# Mutating a nanobody against a tRNA methyltransferase

The target is tRNA (cytidine(56)-2'-O)-methyltransferase from Methanoregula boonei.

Target sequence: MAGKEVVILRIGHRPERDQRVTTHVALTGRALGACGMYLAASDKGVVQSVLDVAERWGGQFFCEDNIRWRTCIKDWKAAGGKVAHLTMYGINLPDIIEEIRPCEKLLVVVGAEKVPGEMYGLADYNVAVTGQPHSEIASLALFLDRYHDGREFAGEFPGAKIRIIPSRAGKQTEEL

Starting nanobody, numbered sequentially rather than by an antibody scheme: QLQLVESGGGLVQAGGSLRLSCTASGSSYYMGWFRQGPGKEREFVAYIYSLSGSTYYADSVKGRFTISRDNAKNTLYLQMNSLKSEDTAVYYCAALVPSFGQAEYVWGKGTRVTVSS

A model of the two together, with the target as the first chain:
């Protein structure tokens, strides 16, 4: 994962409705090699939930709400970054990932239910994880795994207060 | 690598004011101030998010300290008013940046603030 910067941009979040899914989008990014999440809505509950996980399980992962997503994309591109939009209408992941993987600064846009049509033109890549309906969490996970080429499984989480001890049978943890 | 250079520390009487500065050589997700008093652990003081501009303060400094940023100069400020002896510390500028598929803090060398009674 050396030299890779991946940040998630969550758009279309509805605070009274999407807190659980959006929190898991962030936690999935944290576990699989993203630096943080920009949330294009006001939702301090999601921000706090994500930061609480990072505090206990280690690593640094930012979560910033109240993001204006059009400005975020513009600024990202001006800084030399690329934008990948996860959408069932995009190019299937196996067919496009080799073009994306060399990008070292990548904004991954994960939409809730409806995404403004303008988003498709703003993205450098529109990427499908198949053309079948399923969870945006699964799309993000599969995209990150292909982008990092499996290296995210060796990721470390400095300052963790708890660690899993892998076991064939049972739950084993270590306090740190 | 991002470099942070603090300035503005010094000796001040209780009730006085100081303004700290931190110049950054590049961008970050957010910047902030931490401090470490004599015999104490480093503690959070304030930070400001780069995109939203949202600010956050430790309870011990709310209403007395103001964090701000000049984007054109890539410089972070901490205005410290109504200083108390317990504010005596080395103040560190910090920035959150990308590192190996996650974020990581980069730290300045610190600037000393001494508040005399």
């Amino acid at each position: 994962m050396a030299g890779k910067e991946v940040v998630i941009l969550r758009i279309g979040h509805r605070p009274e409705r999407d807190q659980r899914v959006t929190t898991h989008v962030a936690l999935t990014g944290r576990a699989l090699g993203a630096c943080g999440m920009y949330l294009a809505a006001s939702d301090k509950g999601v921000v706090q939930s994500v930061l609480d996980v990072a505090e206990r399980w280690g690593g640094q992962f930012f979560c910033e709400d109240n993001i204006r997503w059009r400005t975020c994309i513009k600024d990202w591109k001006a800084a030399g970054g690329k934008v990948a939009h996860l959408t069932m209408y995009g190019i299937n992941l196996p067919d496009i990932i080799e073009e994306i993987r060399p990008c070292e600064k990548l904004l991954v846009v994960v939409g809730a239910e409806k995404v403004p049509g303008e988003m498709y033109g703003l993205a450098d890549y529109n990427v499908a994880v198949t053309g079948q309906p399923h969870s945006e969490i699964a799309s993000l996970a599969l995209f990150l795994d292909r982008y990092h080429d499996g290296r995210e499984f060796a990721g470390e989480f400095p300052g963790a207060k708890i660690r899993i001890i892998p076991s064939r049978a049972g739950k084993q943890t270590e306090e740190l | 690598q991002l470099q942070l250079v603090e300035s503005g520390g010094g000796l001040v009487q209780a009730g006085g004011s100081l303004r700290l500065s931190c110049t950054a050589s590049g961008s970050s997700y957010y910047m902030g101030w931490f401090r470490q008093g004599p015999g104490k652990e480093r503690e959070f003081v304030a930070y400001i998010y780069s995109l939203s501009g949202s600010t956050y303060y430790a309870d011990s400094v709310k209403g007395r300290f103001t964090i701000s940023r000049d984007n054109a100069k890539n410089t972070l400020y901490l205005q410290m008013n109504s200083l108390k002896s317990e504010d005596t510390a080395v103040y560190y500028c910090a920035a959150l940046v990308p590192s190996f598929g996650q974020a990581e803090y980069v730290w300045g060398k610190g600037t000393r603030v001494t508040v005399s009674s």

Every structure here is predicted, and every binding outcome comes from scoring those modelled interfaces, not from measurement.

## Step 1: S50T

What does an extra methyl group do at binder position 50?

Prediction: S50T leaves predicted binding essentially unchanged. Serine and threonine both only graze target E64, so the methyl seems to have little to work with. The starting design remains the baseline.

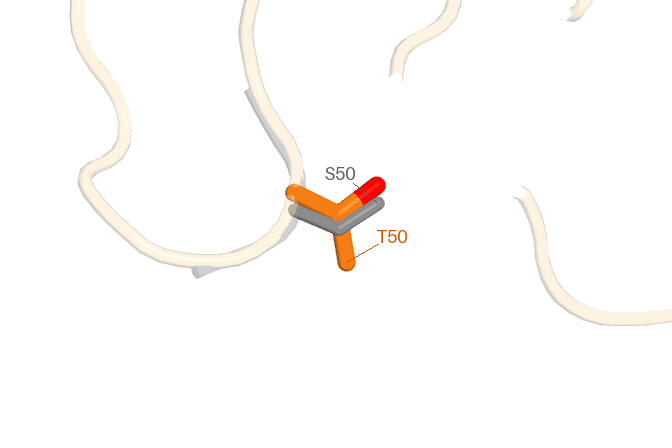
S50T, with no target residue near enough to draw; close-ups show old side chains in gray, new ones in orange and target residues in blue. Each close-up shows one of several predicted models, with close polar atoms joined by dashes; some don't hold up in repeat predictions, and the text doesn't count them.

## Step 2: P98R

How does arginine compare with the binder's proline at 98?

Prediction: P98R makes the modelled interaction much weaker. Proline rests against target E5. Arginine could in principle pair with that acid, but the mutant has no reliable placement, perhaps because the loop depends on proline's rigidity.

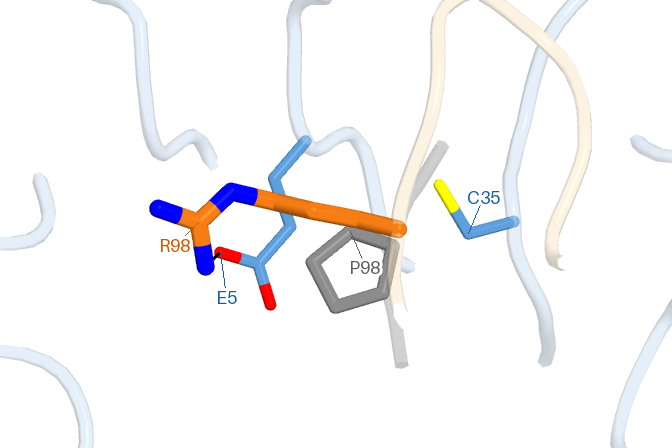
P98R beside target E5 and C35.

## Step 3: Y49H/F100H/G101V

What if two binder aromatics become histidines and a glycine becomes valine?

Prediction: Y49H/F100H/G101V is far inferior by the score. In the baseline, Y49 hydrogen-bonds to the backbone of target C63 and leans on E64, F100 touches target A2, and G101 skims target residues including G33 and A34. The mutant's binding geometry is uncertain, and no single mutation can be blamed.

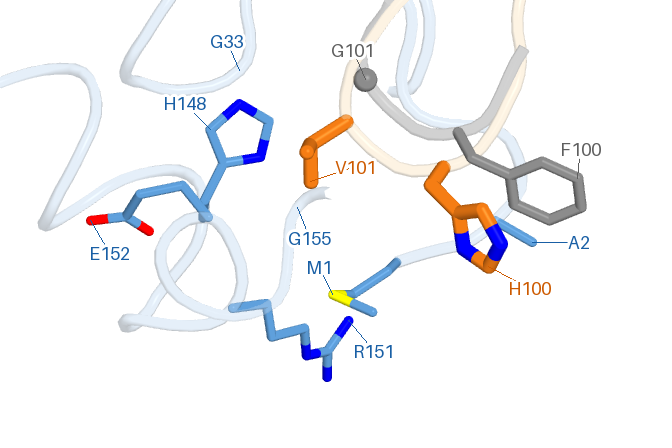
G101V and F100H with target residues including A2, G33 and R151.

## Step 4: Y29R/L96M/Q102Y

What comes of putting arginine, methionine and tyrosine at these three contact positions?

Prediction: Y29R/L96M/Q102Y has much lower predicted affinity. Binder Y29 originally hydrogen-bonds to target E5 and covers V7, C35 and F62. Binder L96 meets target Q60 and F62, while Q102 bonds to the backbone of target E156. No convincing complex emerges for the mutant. A charge may suit the nonpolar patch poorly, though the other mutations could also contribute.

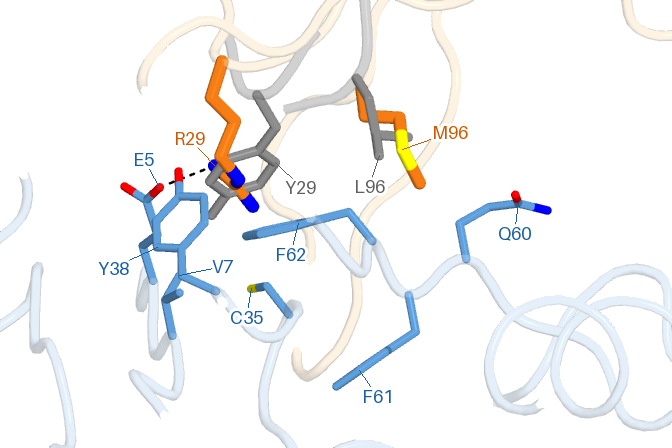
Y29R and L96M near target E5, V7, C35, Q60 and F62.

## Step 5: G101K

What happens when the binder's glycine at 101 gains a long, positive side chain?

Prediction: G101K is predicted to be tolerated, with no clear gain. Where glycine made only glancing contact, lysine lies against target G33, R151 and E152 and hydrogen-bonds to the R151 backbone. Meanwhile binder Y56, F100 and Q102 lose contacts with target K44, A2 and E156, respectively. Gains and losses plausibly cancel, and the baseline keeps glycine.

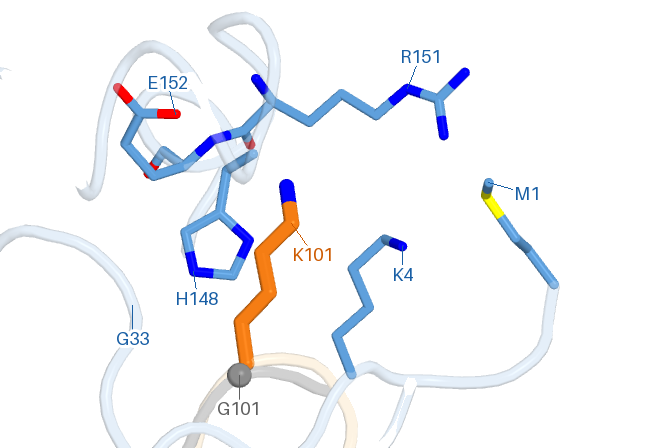
G101K with target residues including G33, R151 and E152.

## Step 6: L96W/Q102T/A103D

How does the binder's long loop respond to a large ring, a threonine and an acid?

Prediction: L96W/Q102T/A103D sharply reduces predicted binding. Binder L96 and A103 both sit against target Q60 in the baseline, with A103 adding a hydrogen bond between the backbones. The mutant cannot be placed with confidence. Added bulk or charge may disturb this close approach, and Q102's bond to target E156 is also at stake.

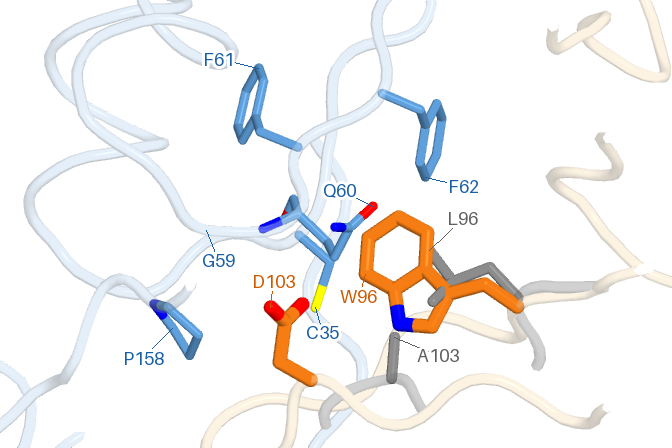
A103D and L96W near target Q60, F61 and F62, with the old binder laid onto the new pose.

## Step 7: Y29K

What does lysine do in place of binder Y29, with nothing else changed?

Prediction: Y29K is predicted to be severely damaging. Tyrosine offers a flat ring to target V7, C35 and F62, and the lysine variant finds no dependable binding mode. Any attraction to target E5 apparently cannot replace that nonpolar packing.

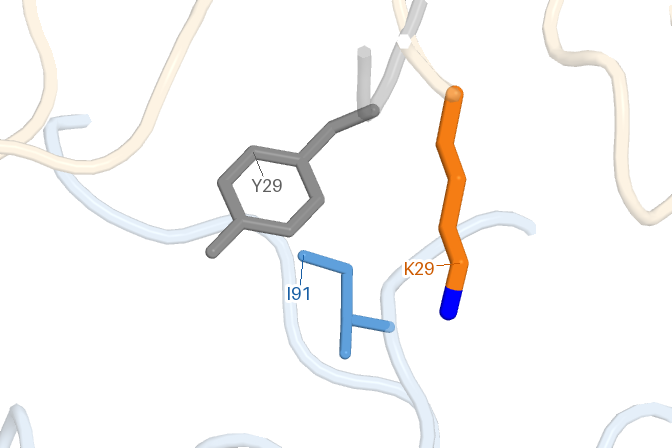
Y29K and target I91, with the old binder laid onto the new pose.

## Step 8: Y49N/L51H/A103T

What if three of the binder's contact residues become more polar?

Prediction: With Y49N/L51H/A103T, the modelled interaction gets far weaker. Baseline L51 nestles against target Y38 and I67, while Y49 and A103 bond to the target backbone at C63 and Q60. Losing hydrophobic contact is a possible cause, but the new complex is too uncertain to tell.

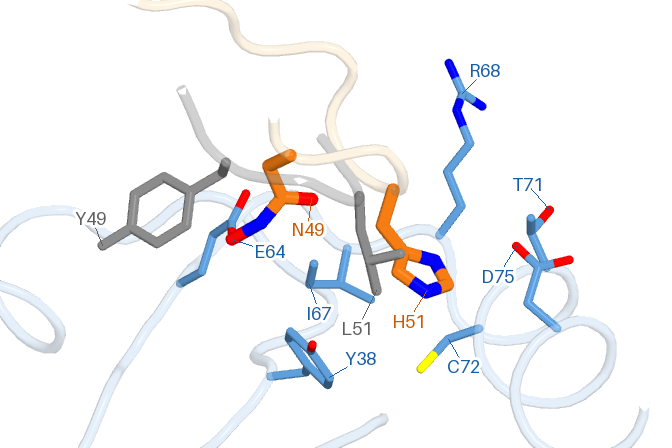
L51H and Y49N near target Y38, E64, I67 and C72.

## Step 9: P98S

How does a small, uncharged residue fare at binder position 98?

Prediction: Predicted affinity is much lower with P98S. Proline's contact with target E5 gives way to an unresolved binding arrangement. Since serine and arginine both do badly, the likelier problem is losing proline's ring and its restraint on the backbone, whatever the replacement's size or charge.

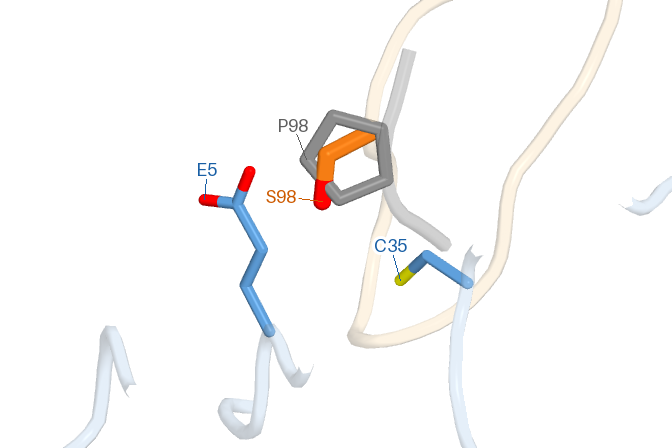
P98S beside target E5 and C35.

## Step 10: L96H/Q102N/A103L

What do histidine, asparagine and leucine bring to the binder's long loop?

Prediction: L96H/Q102N/A103L is greatly inferior by the score. The original residues contact target Q60, F62 and E156, whereas the replacements have no trustworthy contacts to inspect. As in step 6, binder L96 loses its aliphatic side chain and A103 grows, but the effects cannot be separated.

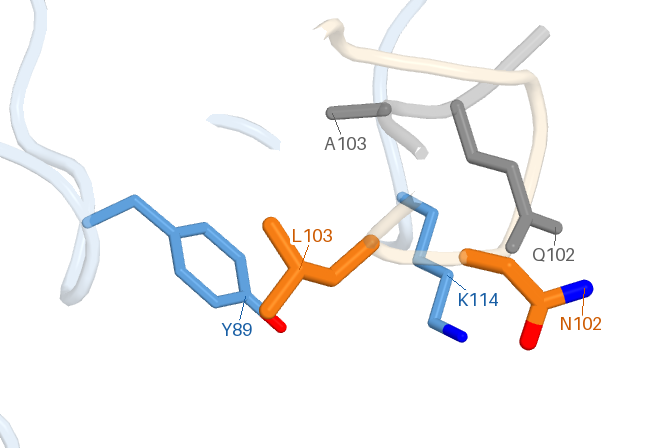
Q102N and A103L with target Y89 and K114, the old binder laid onto the new pose.

## Step 11: Y30R/Q102S/Y105E

What if two binder tyrosines become charged and a glutamine shrinks to serine?

Prediction: Y30R/Q102S/Y105E improves predicted binding and becomes the baseline. Binder Y30 and Y105 lay against target F62 and Q60, respectively, while R30 and E105 only brush Q60. Position 102 moves its hydrogen bond from the backbone of target E156 to that of Q60, and binder Y49 loses its bond to target C63.

These mostly lighter contacts do not readily explain the gain, which belongs to the three mutations together. Neither replaced tyrosine appears essential.

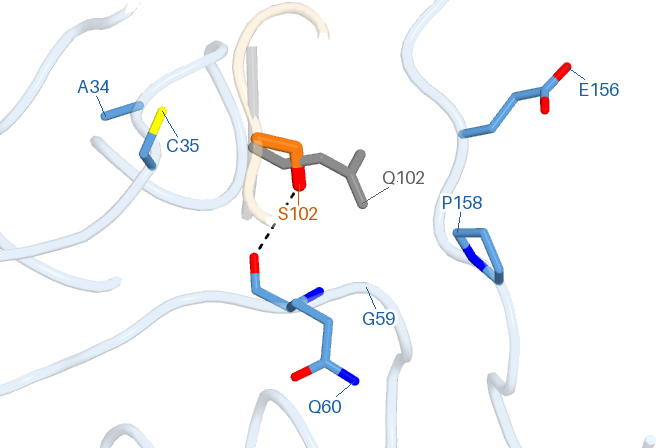
Q102S with target residues including A34, Q60 and E156.

## Step 12: S52F/P98N/E105Q

How does the new baseline take a phenylalanine and two amides?

Prediction: S52F/P98N/E105Q is predicted to be highly damaging. Binder S52 hydrogen-bonds to target E64, P98 meets target E5, and E105 hardly reaches target Q60. The mutant has no well-defined placement. Losing proline could be enough, judging by steps 2 and 9, although phenylalanine also removes serine's hydroxyl.

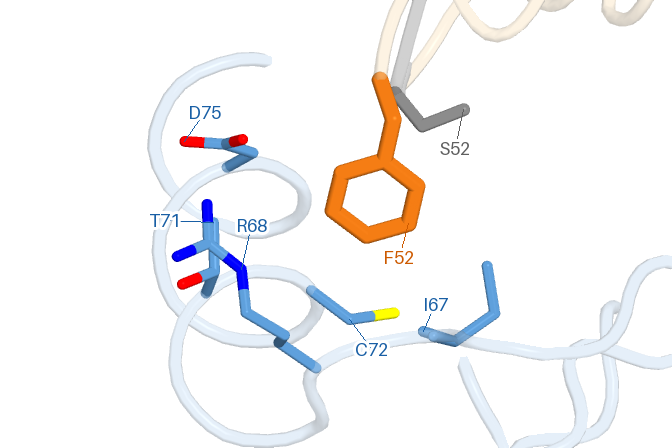
S52F near target I67, R68, T71, C72 and D75, with the old binder laid onto the new pose.

## Step 13: Y49F/S50T/L51T

What follows from modest changes at three consecutive binder positions?

Prediction: Y49F/S50T/L51T lowers predicted affinity. Binder F49 spreads its contact from target E64 to F62 and C63 as well, and position 50 stays peripheral. Binder L51 had touched target Y38, I67 and C72, but threonine retains only I67 of these. The backbone bond between binder A103 and target Q60 also disappears. Reduced hydrophobic coverage at 51 is a reasonable suspect, though it is not tested alone.

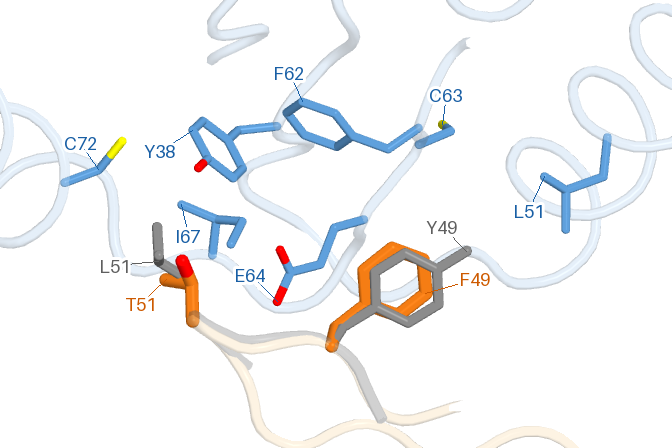
L51T and Y49F near target Y38, F62, E64, I67 and C72.

## Step 14: Y29F

Does the hydroxyl of binder Y29 matter?

Prediction: Predicted binding is about unchanged with Y29F. Phenylalanine gives up the hydrogen bond to target E5 but still lies against E5, V7, C35 and F62, with some contacts gained and others lost elsewhere. Set beside Y29K, this suggests that the aromatic ring is what counts. The baseline keeps tyrosine.

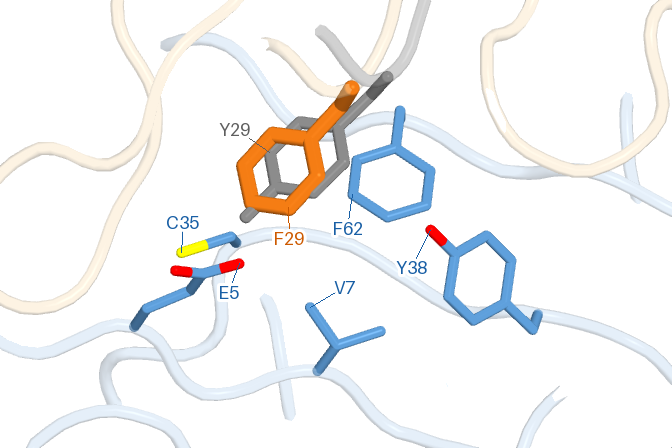
Y29F among target E5, V7, C35, Y38 and F62.

## Step 15: S102N

How does asparagine compare with serine at binder position 102?

Prediction: S102N is superior by the score and joins the baseline. The hydrogen bond shifts from the backbone of target Q60 to that of F61, while binder A103 loses its backbone bond to Q60. Asparagine's amide may offer a better reach and geometry for bonding to the target backbone. It also appeared in step 10, a reminder that a poor combination can contain a useful residue.

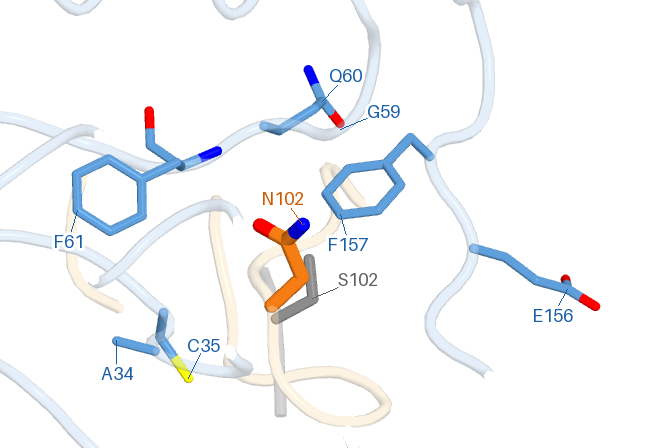
S102N with target residues including A34, Q60, F61 and F157.

## Step 16: G101P

What happens when flexible glycine becomes rigid proline at binder position 101?

Prediction: G101P makes the modelled interaction stronger and is carried forward. Glycine scarcely engaged the target, whereas proline forms a backbone hydrogen bond with target A34 and fits against G155, E156 and F157.

Its neighbours adjust too. Binder F100 trades target A2 for H148 and E152, and N102 gains a bond to the backbone of target R30. Further away, binder S52 loses its backbone bond to target E64. Proline probably both supplies packing surface and holds the loop in a suitable shape.

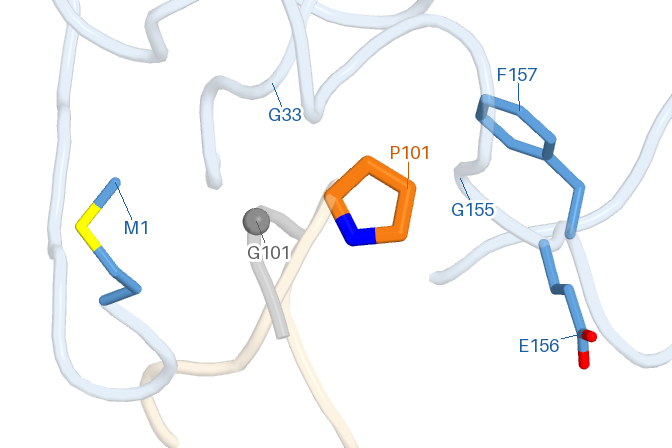
G101P beside target M1, G33, G155, E156 and F157.

## Step 17: L51R/P101G/N102S

What if binder position 51 becomes arginine while 101 and 102 return to glycine and serine?

Prediction: L51R/P101G/N102S greatly reduces predicted binding. Arginine keeps leucine's packing partners and adds a salt bridge to target D75. However, G101 loses proline's packing against target G155, E156 and F157, and S102 bonds to target Q60 instead of R30 and A34. Binder F100 also leaves target H148, R151 and E152. Undoing two earlier gains likely outweighs the salt bridge, whose own value remains unknown.

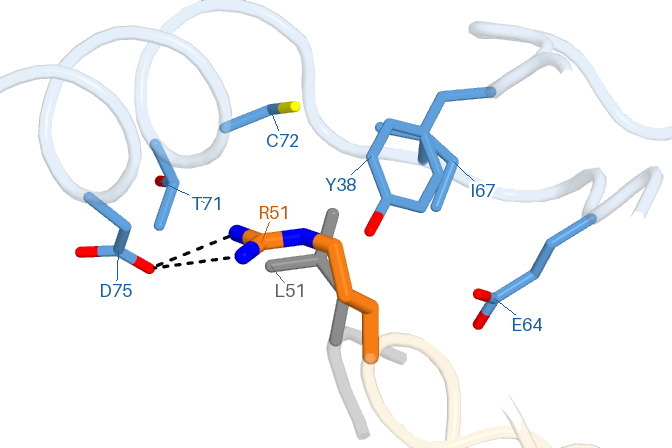
L51R near target Y38, E64, I67, C72 and D75.

## Step 18: P101R

How does arginine fare in place of binder P101?

Prediction: P101R is far inferior by the score. Arginine hydrogen-bonds to the backbone of target A154 but gives up proline's contacts with A34 and G155 through F157. Binder F100 loses target H148 and R151 as well. Lysine was about equal to glycine here in step 5, so the loss of proline seems a better explanation than positive charge.

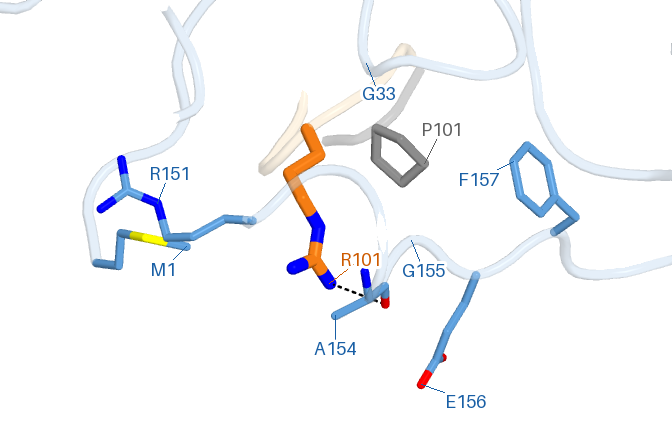
P101R with target residues including R151, A154, G155 and F157.

## Step 19: Y29L/Y49R/P98W

What comes of replacing two binder tyrosines and putting tryptophan at 98?

Prediction: Y29L/Y49R/P98W has far lower predicted affinity. In the baseline, Y29 covers the patch around target F62, Y49 leans on target E64, and P98 meets target E5. The mutant yields no credible bound arrangement. Removing P98 could account for this, so little can be concluded about the other two mutations.

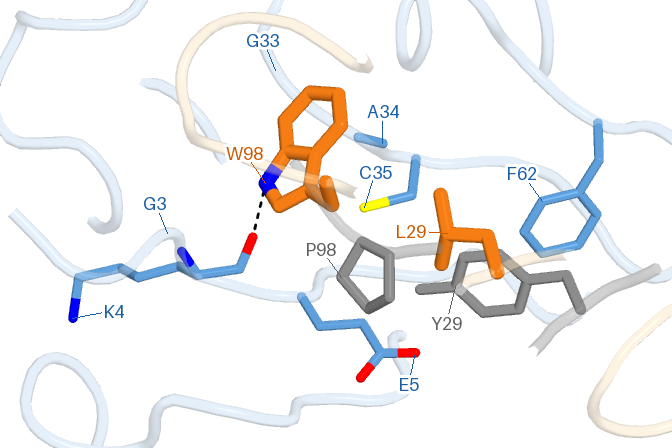
Y29L and P98W near target K4, E5, C35 and F62.

## The final design: Y30R/G101P/Q102N/Y105E

The best design accumulates the mutations of steps 11, 15 and 16, and is far superior to the start by the score. Its interface is predicted with confidence and again includes the backbone bond between binder A103 and target Q60.

Final sequence: QLQLVESGGGLVQAGGSLRLSCTASGSSYRMGWFRQGPGKEREFVAYIYSLSGSTYYADSVKGRFTISRDNAKNTLYLQMNSLKSEDTAVYYCAALVPSFPNAEEVWGKGTRVTVSS

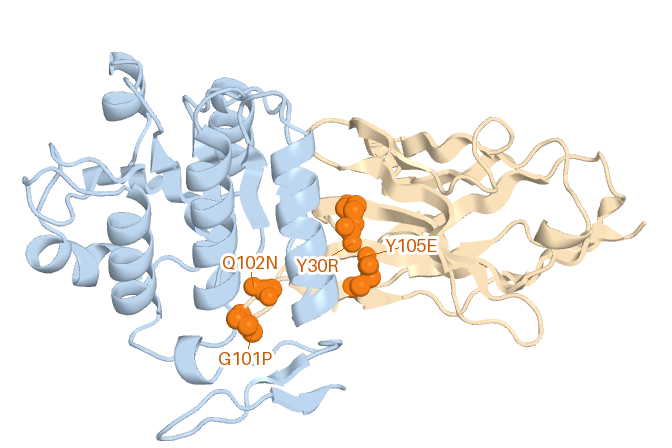
The final complex, with the target in pale blue, the binder in pale orange and side chains that differ from the start as orange spheres.

## What this target wants from a binder

The predictions favor an aromatic ring at binder position 29, either tyrosine or phenylalanine, over target V7, C35 and F62. In the binder's long loop they favor proline at 98 beside target E5, proline at 101 against target G155 through F157, and asparagine at 102 bonding to the target backbone. With that loop, binder F100 rests on target H148, R151 and E152.

Less direct evidence, from combined mutations, supports keeping binder L51 against target Y38, I67 and C72, binder Y49 and S52 at target E64, and binder L96 and a small A103 at target Q60. Binder positions 30 and 105 accept arginine and glutamate, at least together.

The clearest changes to avoid are replacing either proline and trading the ring at 29 for a positive charge. Overall, predicted binding is best served by nonpolar packing and a restrained loop that hydrogen-bonds to the target's backbone.